Mutating a nanobody against a Thermodesulfobacteriota phosphoesterase

The target is a phosphoesterase from Thermodesulfobacteriota.

Target sequence: MKKIAVLSDTHFNTLSEATALVEHLLTSCFSSVDAVIHAGDLVHPELGLLFDGLPFYSVQGNMDCSQPGVPLQRILTIESWRIGVVHGWGPKDDLEQRMLEHFAPAHLDCLIYGHSHHPICHRVGGILVVNPGSAADRRSEPWHSVALLHVGETLEAEIINIDAL

Starting nanobody, numbered sequentially along the chain: EVQLQASGGGLVQAGGSLRLSCAASGSISSLLQIAWYRQSPGKERELVAKSILGYSYYADSVKGRFTISNDAAKNTVDLQMNSLKPEDTAVYYCNAEPVGPVYDGEPPKIVWGQGTQVTVSS

Folding the sequences together gives this model.
Amino acid sequence: MKKIAVLSDTHFNTLSEATALVEHLLTSCFSSVDAVIHAGDLVHPELGLLFDGLPFYSVQGNMDCSQPGVPLQRILTIESWRIGVVHGWGPKDDLEQRMLEHFAPAHLDCLIYGHSHHPICHRVGGILVVNPGSAADRRSEPWHSVALLHVGETLEAEIINIDAL
Amino acid sequence: EVQLQASGGGLVQAGGSLRLSCAASGSISSLLQIAWYRQSPGKERELVAKSILGYSYYADSVKGRFTISNDAAKNTVDLQMNSLKPEDTAVYYCNAEPVGPVYDGEPPKIVWGQGTQVTVSS
């Protein structure tokens, strides 16, 4: 069983704020995670360094500059599960449907996306769909959030309210 | 392999306009994103504008003055630059990434074009 931390849209004002939150998460809901997935809008490109040498898989968001080794979209294979990661683009209406259609040829088991800052965790036609929301900028959501992905004989996820930690 | 060629730079007075073009050797419909960056001497390269499947995003410093657009007939992505300021003086570059996802162990296929100089005199 692998546990994967899932973040997106970490629009921190300063790197110092990001550091404090990441340290808190690593001693709480992200204690014992095996890797990190970030669905884009890192804002601070060095964010991955804060995760203490854990494998860090990210994609470029709309606010991000191109960085070496960071694609706009990717497919990870974890315990034989095909996990698509993309930030998302365009209007927030129908965003999930447009991202699912974009990845349809890849036959995913899981799709992780961001952009809307709205947490999502449900299944669409057998595909696990996850948007972790934002740990930094909740917009109109009631709290800040991240997600955990549980990878084993089954593939499951949960949204975590990090204001209650 | 897609190759990009940026053109349209030149010398212009403050308040003037220029139109840059990023020409692709393959169809721009095979590209997920095309972006414009600029680099002034002694500074890091910065994002100016990007077009991802027709949706546009702009740096705050150029919003309202610059417009990115796709021209399928010419197979280019253009940057219309209006109300130019001396601070806009830089070498302008385009890059692109194709529509296909990147699988484990594969490097991203980001392609950069050669730059075009824009000089805005006061």

Nothing here is measured: every structure and every effect on binding comes from a computational prediction.

We begin with Y103E and P108V, both in the binder's CDR3, and predicted affinity increases. Y103 lies against the target's I75; the glutamate keeps that contact and adds a salt bridge to the target's R82. P108 rests on the target loop at G69 and P71, and valine reaches V70 as well. Charge pairing and fuller nonpolar packing could each help, but we cannot divide the credit. This variant becomes the best design so far.

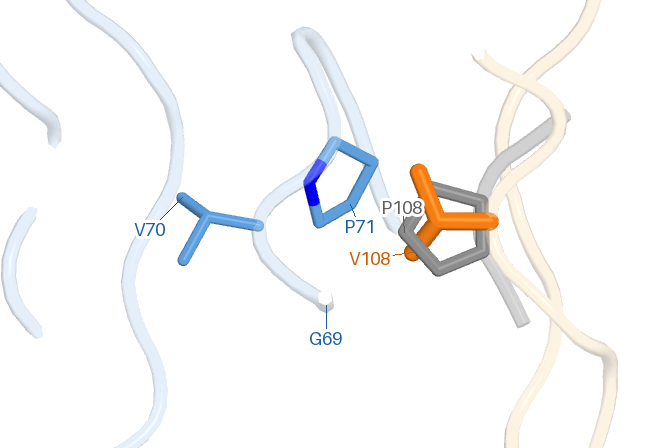
P108V beside the target's G69, V70 and P71, with the old side chain gray, the new one orange and target residues blue. Dashes in these pictures mark polar contacts in a single prediction; the text counts only contacts that most of the models share.

Next, in CDR2, comes L53Y, which leaves predicted affinity about the same. Leucine sits against the target's W89, and the longer tyrosine touches both W89 and the target's H102. Elsewhere, the binder's K50 loses a hydrogen bond to the backbone of target N62. The extra reach brings no net gain, so we keep leucine.

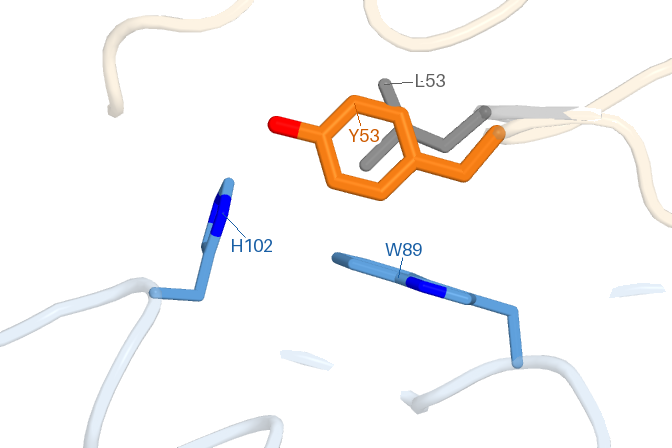
L53Y with the target's W89 and H102.

Now we pair L53Y with V102L in CDR3, and the calculation disfavors the combination. Y53 behaves as before. V102 packs against the target's P71 and forms backbone hydrogen bonds with Q73 and I75 of a target strand, whereas L102 here only leans on Q73. Its binder neighbors P101 and E103 also lose packing on that strand. Since L53Y alone is neutral, adding leucine seems to loosen the strand pairing, at least in this context. We keep neither mutation.

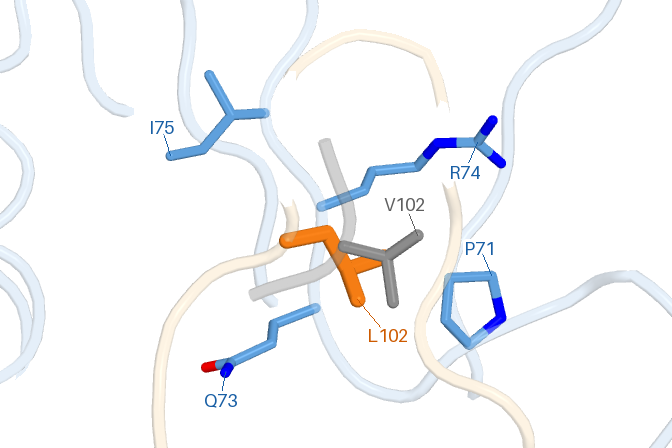
V102L with the target's P71, Q73, R74 and I75.

Staying in CDR3, P101W with D104G is predicted to weaken binding. Tryptophan gives up the proline's contact with target R74 but extends to the target's P105 and A106. Glycine keeps the backbone bond to target I75 and gains one to R74, yet loses the aspartate's packing on L76 and its hydrogen bond to the T77 backbone. Removing a rigid proline while adding a flexible glycine may leave the loop less well shaped, though either change could be responsible.

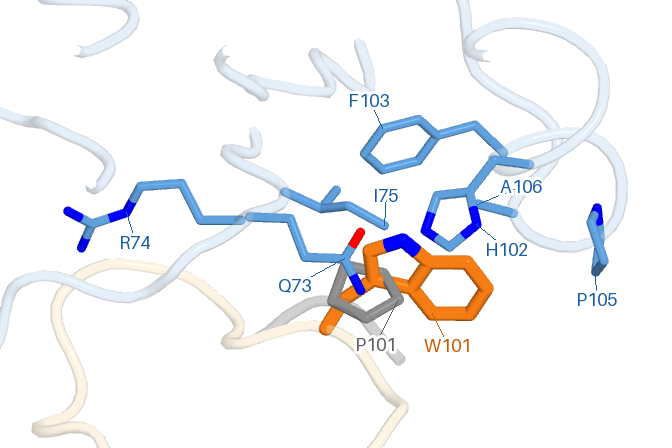
P101W with the target's Q73, R74, I75, H102, F103, P105 and A106.

With V99A, also in CDR3, the prediction hardly moves. Valine only grazes the target's Q73, and alanine bonds to it through the backbone. Nearby, the binder's E97 trades packing on target P71 for a hydrogen bond to Q60. The valine side chain seems to contribute little here, and the best design so far stands.

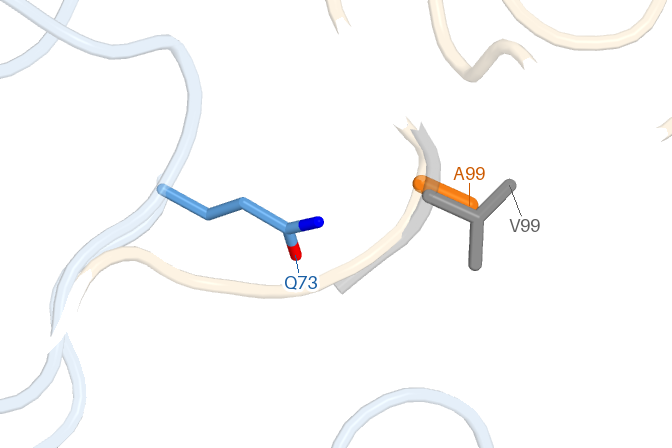
V99A with the target's Q73.

The next variant carries P101L and V102E, and predicted affinity decreases sharply. L101 still touches the target's Q73 and F103 but loses R74 and I75. E102 gives up both the packing on target P71 and the backbone bonds to the strand. Further along the binder, E103 comes off target I75, and D104 loses its bond to T77. A charge may be poorly suited to the nonpolar surface of P71, but losing the proline could also contribute.

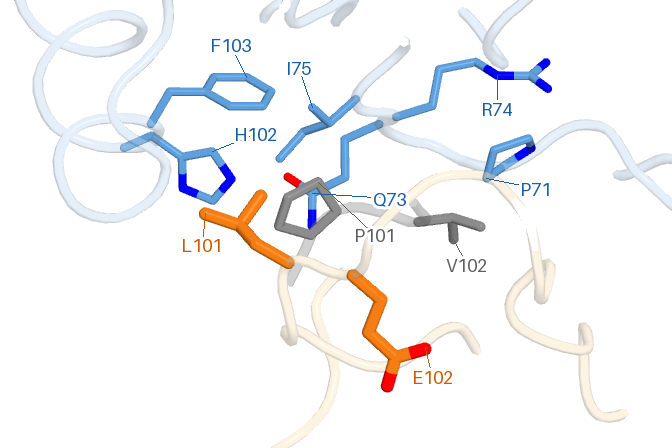
P101L and V102E with the target's P71, Q73, R74, I75, H102 and F103.

P98I, earlier in CDR3, is strongly disfavored by the calculation. The proline merely brushes the target's Q73, and isoleucine makes no lasting contact, so direct interactions explain little. Next door, however, the binder's E97 loses its packing on target P71 and its bond to the L72 backbone, while gaining one to Q60. A bulky, branched side chain here may distort the loop.

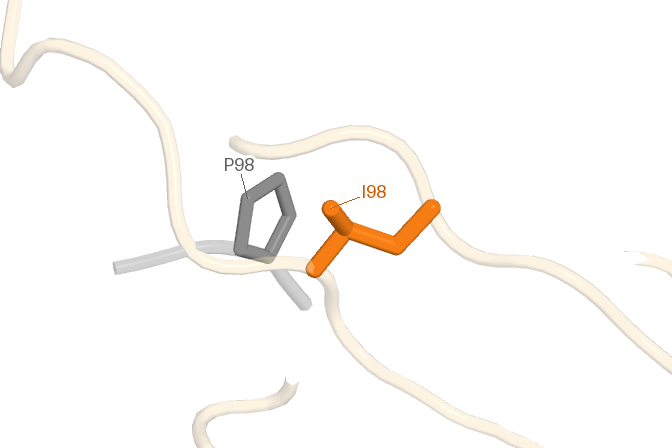
P98I, with no target residue close enough to be drawn.

Moving to CDR1, we try L31R, and it is predicted to strengthen binding. Neither leucine nor arginine touches the target consistently. The binder's E97 gains hydrogen bonds to the target's Q60 and S66, while the binder's L32 loses its packing on target L72, Q73 and W89. The effect appears indirect, perhaps a resettling of the loops, and the contacts do not clearly explain it. We carry R31 forward, alongside E103 and V108, in the best design so far.

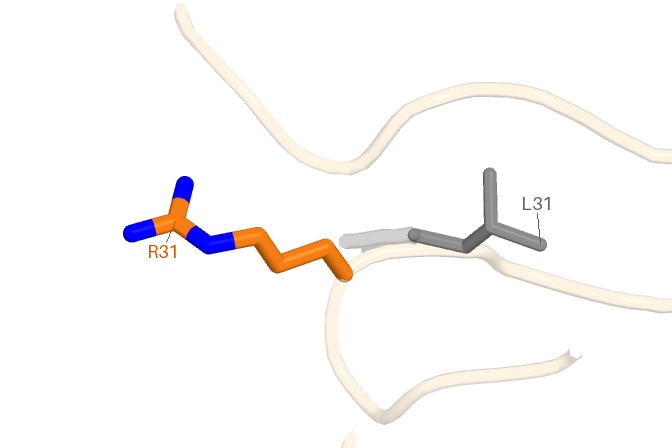
L31R, with no target residue near enough to show.

On that background, G100E and V102L in CDR3 make no appreciable difference to predicted affinity. Glutamate, like glycine, only skims the target's Q73. This time leucine preserves the valine's packing on target P71 and its backbone bonds to Q73 and I75. The pair is tolerated, but we do not adopt it.

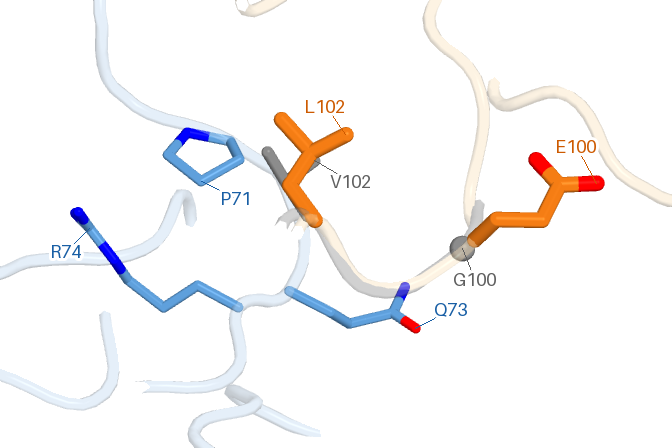
G100E and V102L with the target's P71, Q73 and R74.

Back in CDR2, the calculation is indifferent to Y57Q. Tyrosine packs on the target's N62 and donates a hydrogen bond to the G90 backbone. Glutamine keeps only the N62 contact, which suggests that the bond to G90 is dispensable. Tyrosine stays.

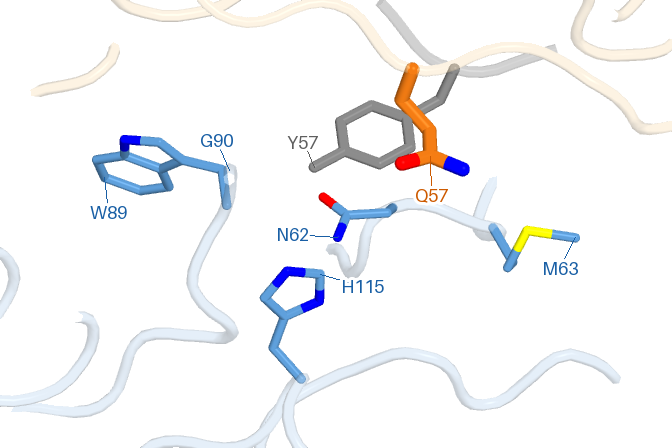
Y57Q with the target's N62, M63, W89, G90 and H115.

Taking V102L on its own, we find predicted affinity essentially unchanged. The packing on target P71 and the strand pairing both survive, and the binder's D104 picks up a salt bridge to target R74. So leucine can fit here, and its earlier setback, with Y53 present and R31 absent, seems to depend on context. We stay with valine.

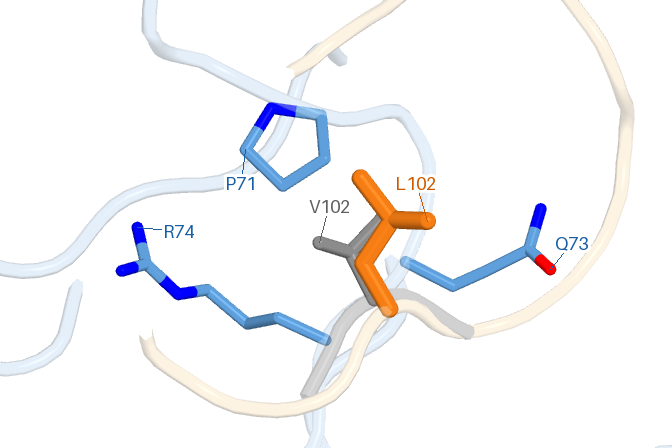
V102L with the target's P71, Q73 and R74.

When D104P and I110G enter CDR3 together, predicted affinity decreases. Proline has no backbone NH to donate, and the aspartate's bond to target I75 disappears, along with its contacts to L76 and T77. Glycine removes the isoleucine's packing on target S66, and the binder's Y37 and N95 lose hydrogen bonds to that serine. Both sites suffer, so we cannot blame one mutation alone.

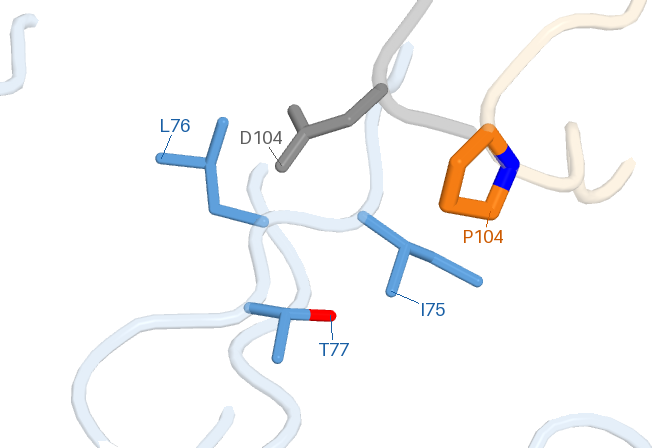
D104P with the target's I75, L76 and T77.

Returning to binder position 98, P98G is neither favored nor disfavored. Proline and glycine both have only a glancing contact with the target's L72, and nothing else shifts. The proline ring is evidently not required, which supports the idea that isoleucine's bulk or branching causes its penalty. We retain proline.

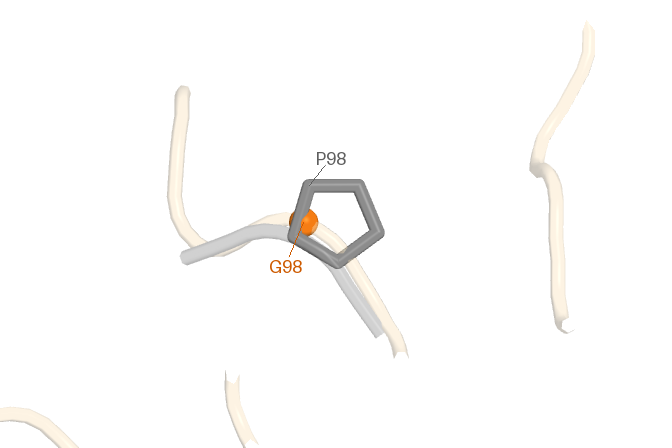
P98G, with no target residue within drawing distance.

In CDR2, Y55L is predicted to weaken binding. Tyrosine spreads across the target's W89, G90 and P91. Leucine misses P91, and the binder's K50 also slips off target N62. A broad, flat ring probably covers this loop better than a shorter aliphatic chain, so we keep Y55.

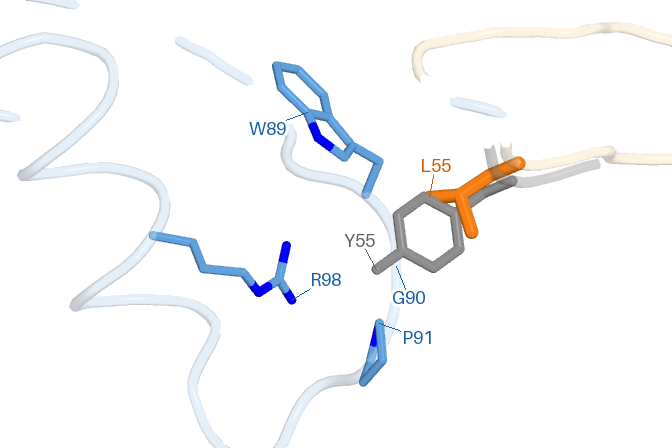
Y55L with the target's W89, G90, P91 and R98.

Y57E, in the same loop, leaves predicted binding much as it is. Like glutamine, glutamate holds on to the target's N62 and drops the bond to G90. This position appears to accept even a negative charge, though without benefit.

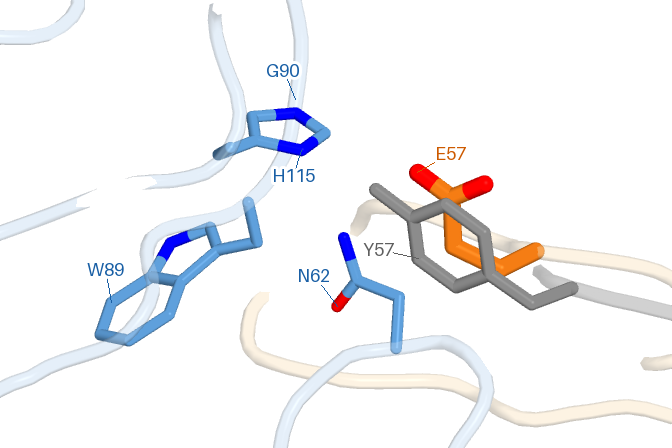
Y57E with the target's N62, W89, G90 and H115.

The best design overall carries L31R, Y103E and P108V. It has higher predicted affinity than the starting nanobody, and its interface is modelled with confidence.

Final sequence: EVQLQASGGGLVQAGGSLRLSCAASGSISSRLQIAWYRQSPGKERELVAKSILGYSYYADSVKGRFTISNDAAKNTVDLQMNSLKPEDTAVYYCNAEPVGPVEDGEPVKIVWGQGTQVTVSS

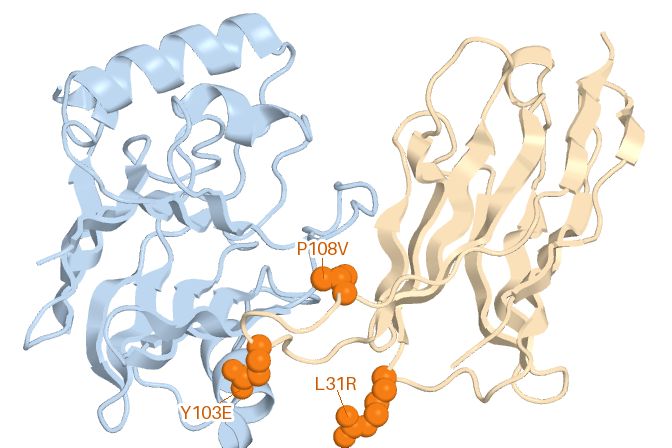
The final complex, with the target pale blue, the binder pale orange and side chains that differ from the start as orange spheres.

So what does this target want? The predictions favor a CDR3 that pairs, backbone to backbone, with the target strand at Q73 and I75. That design has proline at binder position 101, a nonpolar residue at 102 against target P71, and aspartate at 104 reaching target T77. Glutamate at 103, facing target R82, and valine at 108, over target G69 to P71, are favored as a pair.

Beyond the strand, the predictions favor the aromatic ring of binder Y55 across target W89 to P91, and arginine over leucine at binder position 31, away from direct contact. The binder's Q33, Y37, K50, N95 and E97 supply hydrogen bonds to the target loop from Q60 to S66, though no mutation tests them directly. Binder positions 53, 57, 99 and 100 tolerate the substitutions tried, with the caveat that Y53 is disfavored alongside L102.

The calculations argue against isoleucine at binder position 98, leucine at 55, and combinations that loosen the strand pairing or the contacts around target S66. Touching more of the target does not by itself raise predicted affinity.